Reshaping a minibinder against DNA-deoxyinosine glycosylase

A phenylalanine on a strand, beside a helix rich in charged side chains, marks this site on the target, a bacterial DNA-deoxyinosine glycosylase. Nothing here is measured: the structures and all effects on binding are computed.

Target sequence: MLELATSFPPIVGKAPKSLILGSMPGMESLKQQRYYAHPRNAFWPIMTSLFGESANLDYQQRCDLLIQKQIAVWDVLKSCRRPGSLDQHIETETIIANDFVDFLQRHPSITQIYFNGGKAEQVFKRYVIKQLEAAEISLIFHKLPSTSPTHAAMRFETKRQLWHQALSTPPI

Starting binder: RLSLKQYTNNFRSKNTDEAIAYLEAYLNGDGDGDDDDDDDGDLSEEDRAAWRRMLRRAARRLLPLYRARRRRQQQQ

Modelled complex:
């Protein structure tokens, strides 16, 4: 019972084109019920700079910015036991993924998925991909370096450039 | 033995003709296995096969879009 983590609803507007996925919200994000809430998470600095906005936008303004730019944000996992709120301690047998078939059918404008880190891609492959195949859903996938402060091996400017390259001019 | 993962990771600098050539080679080659060898040790073979089929589906979606881009660029 202790350490049951439950993710929360997506940031999503009327006609998103792109969906950014993490694996599961971190401790600070769950505590605040806000995506990427840790002060050292690179996500919001990357996204606000991409669109030429102030780093000082409040959370609602940040969400509105993404919606305006047709970007949705969610996580792959709906719930799992995660002792100590560490992804390495996720108890695999407790994993429940979000229903992506239902979500993508409600938002058919989404054509591109961007994985925020390798863990998000890993759990998507394991728990989601076969359901999407069976539903005949077609998507373009991108993997991006994790914005988590625990991904310290890559410098911020390098992460920013890779994220901006992937998001600012999709191949088509 | 081409991989769509290799294309998507570094292709922002590639021109339209190179993207088309890459996608054509990927779809005409066997393509299997390359993207599955990195972090996929835990996946069942069924999951790996589904992922490979989804990646090929993505490539089939991309190729005509790049061809249309090339046509527009030639018309200016």
């Amino acid at each position: 019972m202790l350490e049951l983590a439950t993710s929360f609803p997506p940031i999503v507007g009327k006609a998103p084109k792109s969906l950014i996925l993490g694996s599961m919200p971190g401790m600070e994000s769950l505590k605040q019920q806000r995506y990427y809430a840790h002060p050292r998470n690179a996500f919001w600095p990357i996204m606000t700079s991409l669109f030429g906005e102030s780093a000082n936008l409040d959370y609602q303004q940040r969400c509105d910015l993404l919606i305006q730019k047709q970007i949705a944000v969610w996580d792959v996992l709906k719930s799992c036991r995660r002792p100590g709120s560490l992804d390495q301690h996720i108890e695999t047998e407790t994993i429940i993924a979000n229903d992506f078939v239902d979500f993508l059918q409600r938002h058919p404008s989404i054509t591109q998925i961007y994985f925020n880190g390798g863990k998000a891609e890993q759990v998507f492959k394991r728990y989601v991909i076969k359901q999407l195949e069976a539903a005949e859903i077609s998507l373009i996938f991108h993997k991006l370096p994790s914005t988590s402060p625990t991904h310290a091996a890559m410098r911020f400017e390098t992460k920013r450039q890779l994220w901006h390259q992937a998001l600012s001019t999709p191949p088509i | 033995r081409l991989s769509l993962k290799q294309y998507t990771n570094n292709f922002r600098s590639k021109n339209t003709d190179e993207a088309i050539a890459y996608l054509e080679a990927y779809l005409n080659g066997d393509g299997d296995g390359d993207d599955d060898d990195d972090d996929d040790g835990d996946l069942s073979e069924e999951d790996r096969a589904a992922w490979r089929r989804m990646l090929r589906r993505a490539a089939r979606r991309l190729l005509p879009l790049y061809r249309a881009r090339r046509r527009r660029q030639q018309q200016q």

The binder has 76 residues, so higher numbers always belong to the target, and lower ones to the binder unless stated. At the start, Trp51 and Met54 on the binder's fourth helix lie against that phenylalanine, Phe141, and nearby Ile129. Charged binder residues pair with the target's Lys125, Lys130 and Glu133. Each step applies several swaps to the running best, initially this starting design.

Step 1. The swaps are Tyr7→Arg in the first helix and the loop changes Asp39→Glu and Leu43→Glu. Tyr7 has no steady target contact, Asp39 grazes Gln122 and Lys143, and Leu43 rests on Lys125 and Arg126. Predicted affinity falls sharply, and the starting design stays. The variant cannot be placed reliably, so its contacts are unknown. Glutamate may be a poor substitute for leucine against the hydrocarbon stems of lysine and arginine, despite its complementary charge.

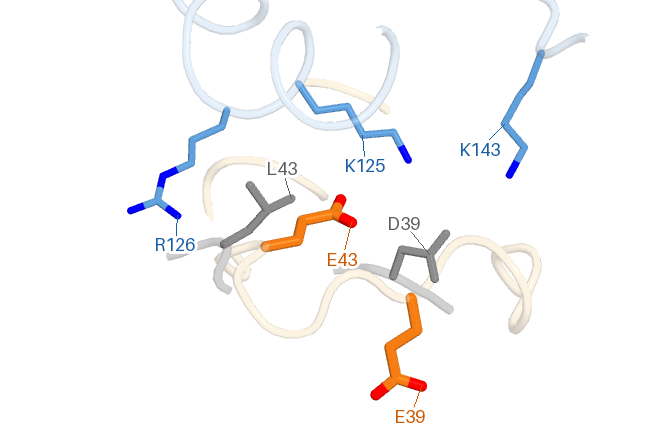
Leu43→Glu and Asp39→Glu near target Lys125, Arg126 and Lys143, with old side chains gray, new ones orange and target residues blue. Only one of the repeated predictions is pictured each time, with dashes for its possible hydrogen bonds; the discussion ignores those that don't recur across predictions.

Step 2. The first helix takes Lys5→Thr, Asn9→Ala and Asn10→Leu. Lys5 sits near the like-charged Lys143, Asn9 brushes that same lysine, and Asn10 has no regular partner. The modelled interface improves, making this the running best. Thr5 hydrogen-bonds to Glu121, lies against Phe141 and His142, and pairs backbone to backbone with Lys143, while Ala9 and Leu10 touch only lightly. The unchanged Thr8 gains hydrogen bonds to His142 and the Phe141 backbone, though Arg57 and Arg61 lose contacts. Removing the repulsion probably lets this segment settle along the target's strand.

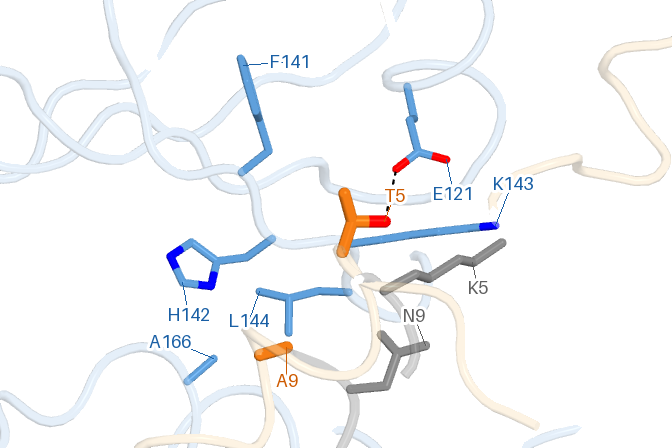
Lys5→Thr and Asn9→Ala with target Glu121, Phe141, His142 and Lys143.

Step 3. Next come Gln6→Glu, Arg12→Pro, Thr16→Asp and Pro64→Ala. In the first helix, Gln6 leans on Lys143, and Arg12 hydrogen-bonds to Gln112, Tyr114 and the Ala166 backbone. The other two lack steady contacts. Predicted affinity rises, and all four are carried forward. Glu6 forms a salt bridge with Lys143, Pro12 rests on Gln165, and Asp16 and Ala64 stay off the interface. The new charge pair is a plausible contributor, although no swap is tested alone.

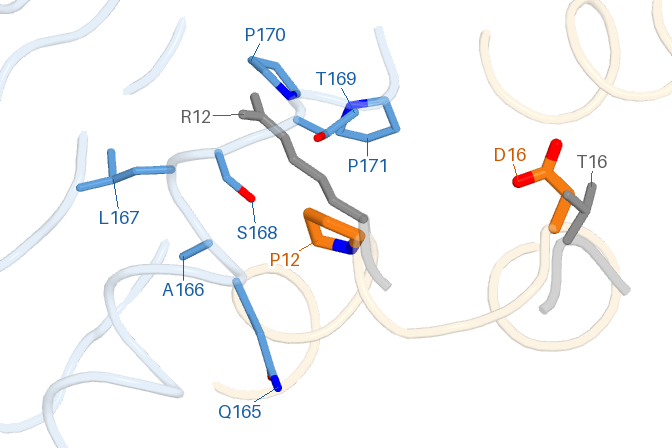
Arg12→Pro and Thr16→Asp with the target stretch from Gln165 to Pro171.

Step 4. Ala9→Leu, Met54→Phe and Leu65→Trp enlarge side chains in the first and fourth helices. Ala9 skims the surface around His142 and Gln165, Met54 contacts Ile129, Leu132 and Glu133, and Leu65 meets Ile172. The set is predicted to be harmful and is dropped. Leu9 and Phe54 both engage more of the target and Trp65 stays on Ile172, but Thr8, Ala50 and Tyr66 lose contacts. The added bulk may prop the surfaces apart elsewhere.

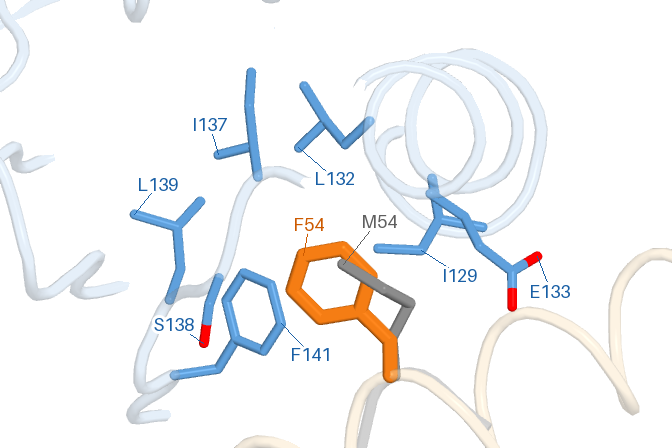
Met54→Phe among target Ile129, Leu132, Glu133, Ile137, Leu139 and Phe141.

Step 5. This step combines Thr5→Ile, Ala9→Gly, Pro12→Ile and Leu65→Gln. Thr5 bonds to Glu121 and Lys143, Ala9 lightly touches the strand, Pro12 meets Gln165 and Leu65 meets Ile172. The modelled interface deteriorates badly, so the running best stands. Ile5 keeps the backbone bond to Lys143 but has no hydroxyl to offer Glu121. Ile12 makes no steady contact, Gln65 remains on Ile172, and Thr8 loses backbone hydrogen bonds with the strand. A loosened first helix is a likely cause, perhaps aggravated by flexible glycine.

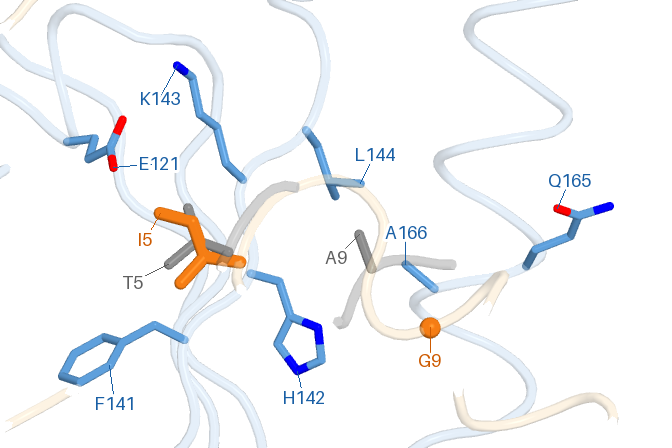
Thr5→Ile and Ala9→Gly with target Glu121, Phe141, His142 and Lys143.

Step 6. The loop swap Asp37→Arg joins Leu55→Trp, Leu62→His and Arg69→Gln in the fourth helix. Asp37 lies near the like-charged Glu121, Leu55 grazes Phe141, Leu62 covers Ile140, and Arg69 bonds to the Pro171 backbone. A large fall in predicted affinity rules out the set. No dependable binding position emerges. Polar histidine may suit Ile140 poorly, or tryptophan may crowd its neighbours, but both are guesses.

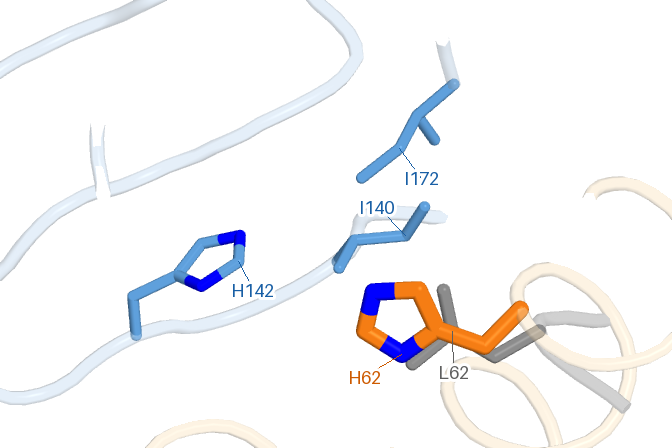
Leu62→His beside target Ile140, His142 and Ile172.

Step 7. The swaps are Asp37→Asn and, in the fourth helix, Asp47→Glu, Ala50→Val and Arg57→Ala. Asp37 is near Glu121, Asp47 pairs with Lys130, Ala50 touches that lysine, and Arg57 bonds to the Ile137 backbone. Together they are predicted to be harmless but bring no clear gain, and are not kept. Val50 extends to Ile129 and Glu133, and Asn37 removes a repulsion, while the Asp47 salt bridge and Arg57 bond disappear. Gains and losses may cancel, or each may matter little.

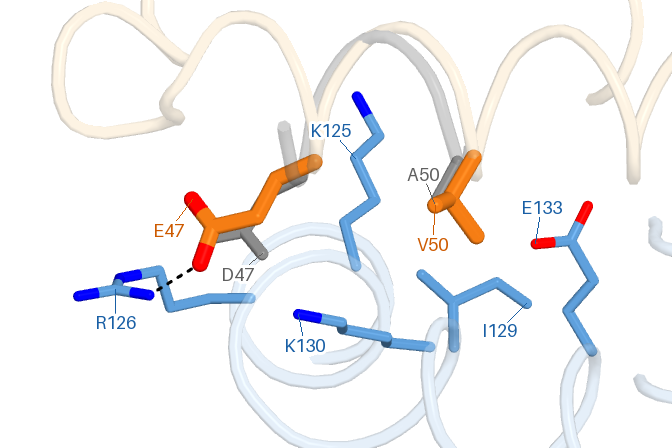
Ala50→Val and Asp47→Glu with target Arg126, Ile129, Lys130 and Glu133.

Step 8. Asp39→Arg reverses a loop charge, alongside Arg53→Lys and Leu55→Phe in the fourth helix. Asp39 brushes Gln122, Arg53 forms a salt bridge with Glu133, and Leu55 just reaches Phe141. Predicted affinity falls steeply, leaving the running best unchanged. The complex is too uncertain for contacts to explain this, though Arg39 could be repelled by the target's nearby Lys119 and Lys125.

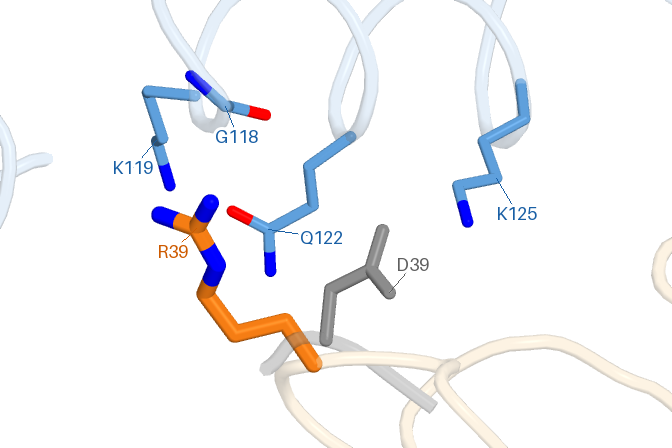
Asp39→Arg, with the binders superimposed, near target Lys119, Gln122 and Lys125.

Step 9. Here Ala9→Thr accompanies Leu43→Ala, Arg53→Ala and Arg57→Met. Ala9 skims the strand, Leu43 lies across Lys125 and Arg126, Arg53 pairs with Glu133, and Arg57 bonds to Ile137. The combination is predicted to be very harmful and is discarded. It yields no trustworthy placement. Since losing Arg57 is tolerated in step 7, suspicion falls more on trimming Leu43 and Arg53 or on enlarging Ala9.

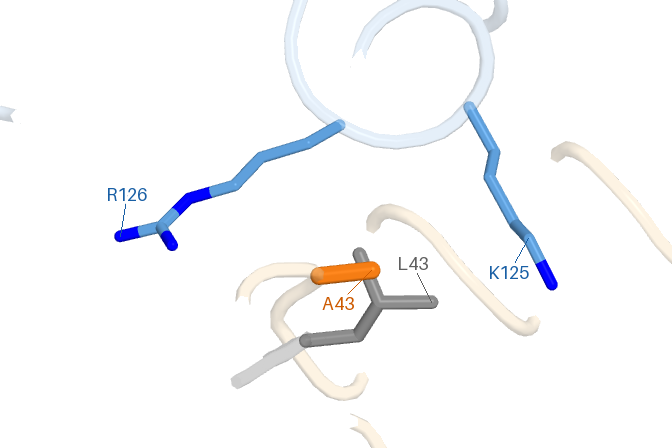
Leu43→Ala, with the binders superimposed, beside target Lys125 and Arg126.

Step 10. Thr5→Ile, Glu6→Phe and Ala9→Asn alter the first helix, and Asp16→Glu the second. Thr5 bonds to Glu121 and Lys143, Glu6 pairs with Lys143, Ala9 grazes the strand, and Asp16 has no steady partner. The modelled interface deteriorates greatly, and none is kept. Ile5 merely touches Lys143, Phe6 rests on His142, and Asn9 and Glu16 make no lasting contact. Thr8 also loses its bonds to Phe141 and His142, suggesting that hydrophobic contact does not replace this polar network.

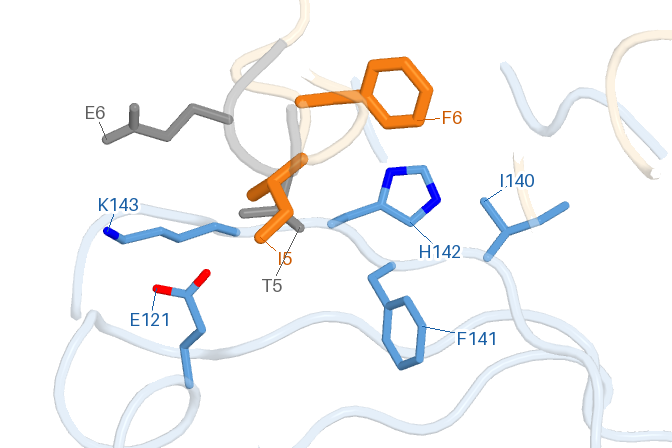
Thr5→Ile and Glu6→Phe with target Glu121 and Ile140 through Lys143.

Step 11. The swaps are Thr8→Asn, Asp42→Gln, Trp51→Leu and Arg57→Phe. Thr8 bonds to Phe141 and His142, the loop's Asp42 grazes Arg126, and Arg57 bonds to Ile137. Trp51 spans Phe115, Glu121, Lys125, Ile129 and Phe141. Predicted affinity falls far, and the running best holds. The binder is modelled in a different position, with Asn8 on Ile129 and Glu133, Leu51 on the target's Met24 and Lys119, and Gln42 on the target's Tyr36 and Asp75. Losing both the broad tryptophan ring and the threonine probably unseats it.

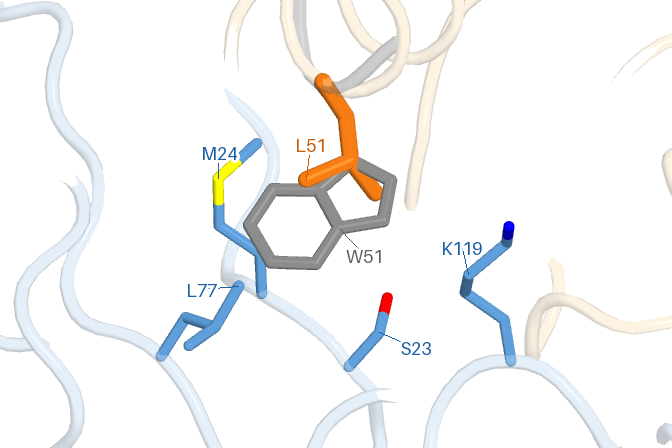
Trp51→Leu, with the binders superimposed, near the target's Ser23, Met24, Leu77 and Lys119.

Step 12. Glu6→Trp comes with Ala50→Gln and Ala58→Asn in the fourth helix. Glu6 pairs with Lys143, Ala50 touches Lys130, and Ala58 brushes Leu139 and Ile140. These swaps are predicted to be strongly harmful and are set aside. Trp6 covers Lys143 through Pro145, Gln50 reaches Glu133, and Asn58 bonds to the Leu139 backbone. However, the Lys143 salt bridge goes, Arg57 replaces Arg53 at Glu133, and Arg57 and Arg61 lose bonds to the target's backbone. The larger side chains may displace more than they contribute.

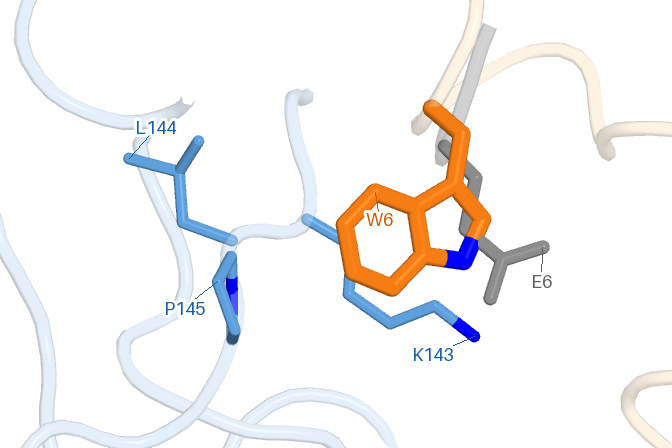
Glu6→Trp beside target Lys143, Leu144 and Pro145.

Step 13. Leu4→Phe and Phe11→Met change the first helix, and Ala19→Asn the second. None of the old residues steadily touches the target. Predicted affinity rises, and the variant becomes the running best. The new side chains make no steady contact either. Elsewhere, Ala9 gains a backbone hydrogen bond to His142 and Asp42 pairs with Arg126, while Glu6 loses its salt bridge, Pro12 leaves Gln165 and Arg57 releases Ile137. The contacts do not clearly explain the gain, which may arise within the binder's own fold.

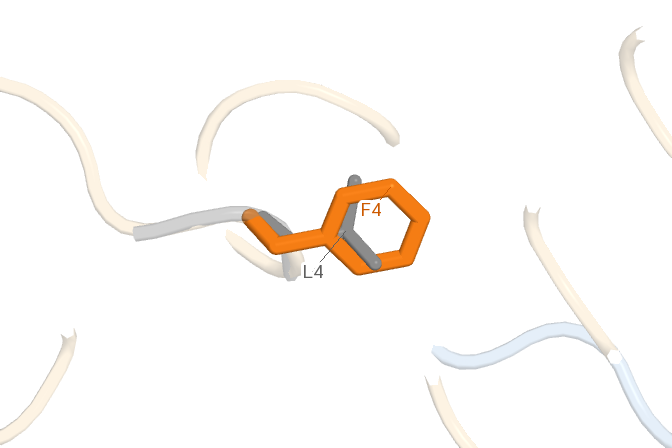
Leu4→Phe, with no target residue close enough to be drawn.

Step 14. This step tries Thr5→Gln, Leu43→Trp and Trp51→Tyr. Thr5 bonds to Glu121 and Lys143, Leu43 covers Lys125 and Arg126, and Trp51 fills the patch around Phe141. A severe deterioration of the modelled interface means none is retained. Gln5 only grazes the target, Trp43 keeps just Lys125, and Tyr51 no longer reaches Phe115 or Glu121. Thr8 loses backbone bonds and shifts toward Ile140 and Pro171. Glutamine may be too long for its place, and tyrosine too small.

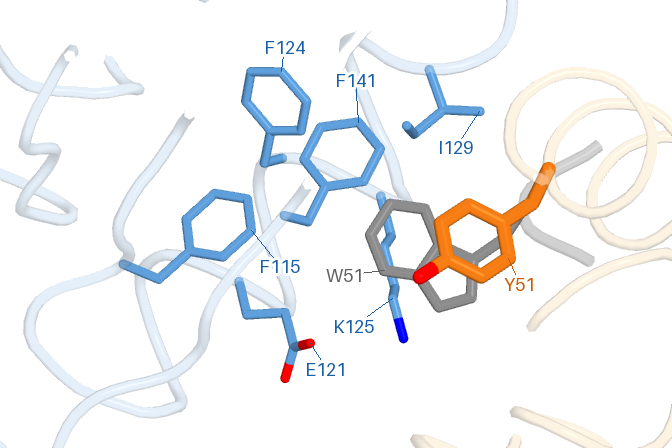
Trp51→Tyr among target Phe115, Glu121, Lys125, Ile129 and Phe141.

Step 15. The loop takes Asp38→Asn, and the fourth helix Ala58→His and Leu62→Phe. Asp38 has no regular partner, while Ala58 and Leu62 both rest on Ile140. Predicted affinity falls, and the running best remains. His58 bonds to Ser138 and the Leu139 backbone, Phe62 extends to Pro171 and Ile172, and Glu6 regains its salt bridge. Yet Ala9 loses its backbone bond, and Pro12 and Ser13 lose contacts. Bulk over Ile140 may nudge the first helix out of position.

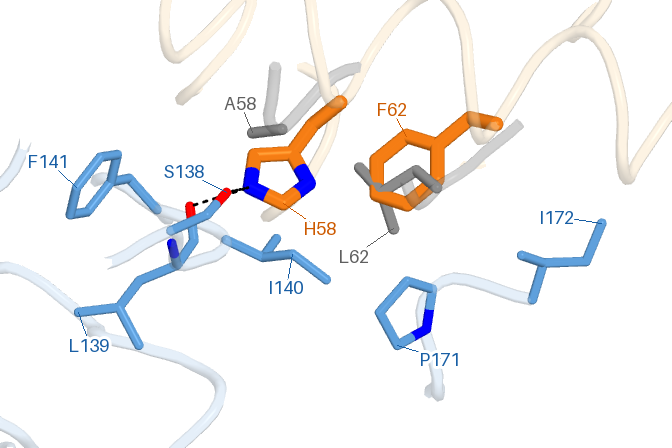
Ala58→His and Leu62→Phe with target Ser138, Leu139, Ile140, Pro171 and Ile172.

Step 16. Thr5→Ile and Glu6→Phe now appear with Thr8→Pro and the fourth-helix swap Glu46→Asp. Both threonines bond to the strand, Glu6 leans on Lys143, and Glu46 pairs with Lys130. The set is predicted to be highly harmful and is not adopted. Ile5 and Pro8 have no steady contact, Phe6 just brushes Phe141, and the shorter Asp46 scarcely reaches Lys130. Proline has neither a hydroxyl nor a backbone NH, which probably adds to the loss of strand bonding.

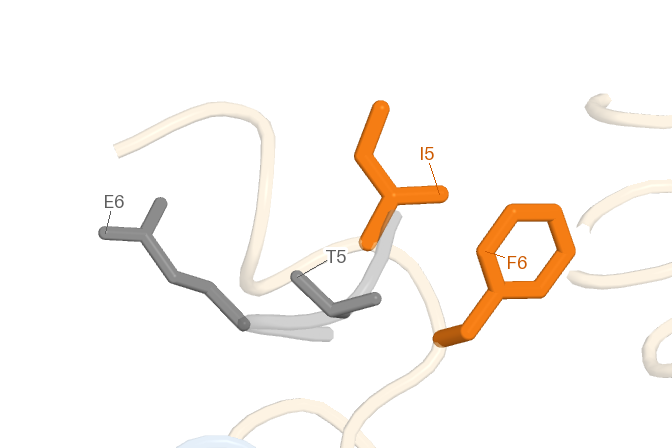
Thr5→Ile and Glu6→Phe, with the binders superimposed and no target residue drawn.

Step 17. Thr5→Ile and Glu6→Phe are combined with Ala9→Gly and Pro12→Asn. Thr5 bonds to Glu121 and Lys143, Glu6 touches Lys143, Ala9 bonds to His142, and Pro12 rests on Ala166. Predicted affinity falls heavily, and the swaps are dropped. Phe6 finds Phe141 and a backbone bond to His142, but Ile5 and Gly9 lose contact, Asn12 only skims Gln165, and Thr8 loses a bond to His142. The first helix seems to slip from its seat.

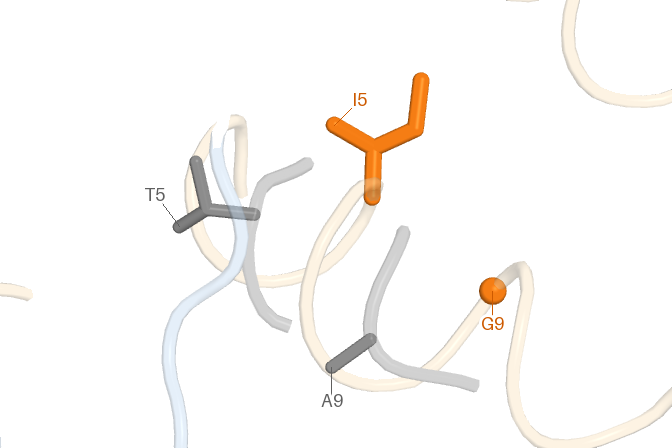
Thr5→Ile and Ala9→Gly, with the binders superimposed and no target residue drawn.

The overall best is the design from step 13, with predicted affinity far above the start. It carries all the swaps from steps 2, 3 and 13.

Final binder: RLSFTEYTALMPSKNDDENIAYLEAYLNGDGDGDDDDDDDGDLSEEDRAAWRRMLRRAARRLLALYRARRRRQQQQ

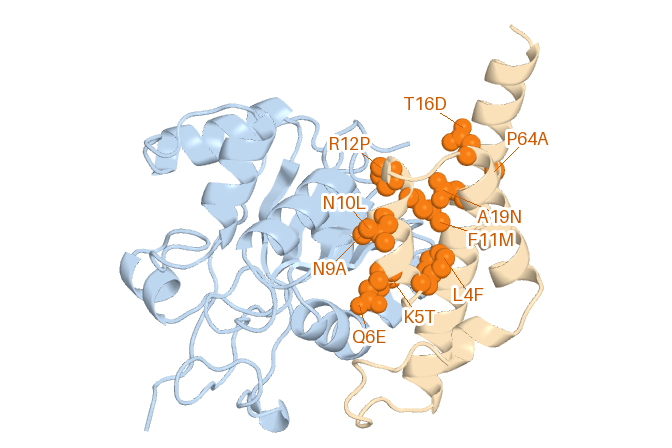
The final complex, with the target pale blue, the binder pale orange and side chains that differ from the start as orange spheres.

Against this target, the predictions favor small residues that hydrogen-bond along the strand from Phe141 to Lys143: the binder's Thr5, Thr8 and Ala9, with Thr5 also reaching Glu121. They favor a broad tryptophan at position 51 and methionine at 54 over Ile129 and Phe141, and leucine at 43 across Lys125 and Arg126. Modest hydrophobic side chains at 58, 62 and 65 suit Ile140 and Ile172. Around the rim, acids at 42, 46 and 47 and arginine at 53 complement the target's charges, though the Asp47 pairing appears dispensable.

The predictions argue against a positive charge near Lys143, against replacing Thr5 or Thr8, against shrinking Trp51, and against adding bulk at 9, 54, 58 or 62. Because swaps always come in groups, each preference is an inference. Overall, the modelled interface fares best when both helices stay seated together, and extra local contacts are seldom worth disturbing the hydrogen bonds along the strand.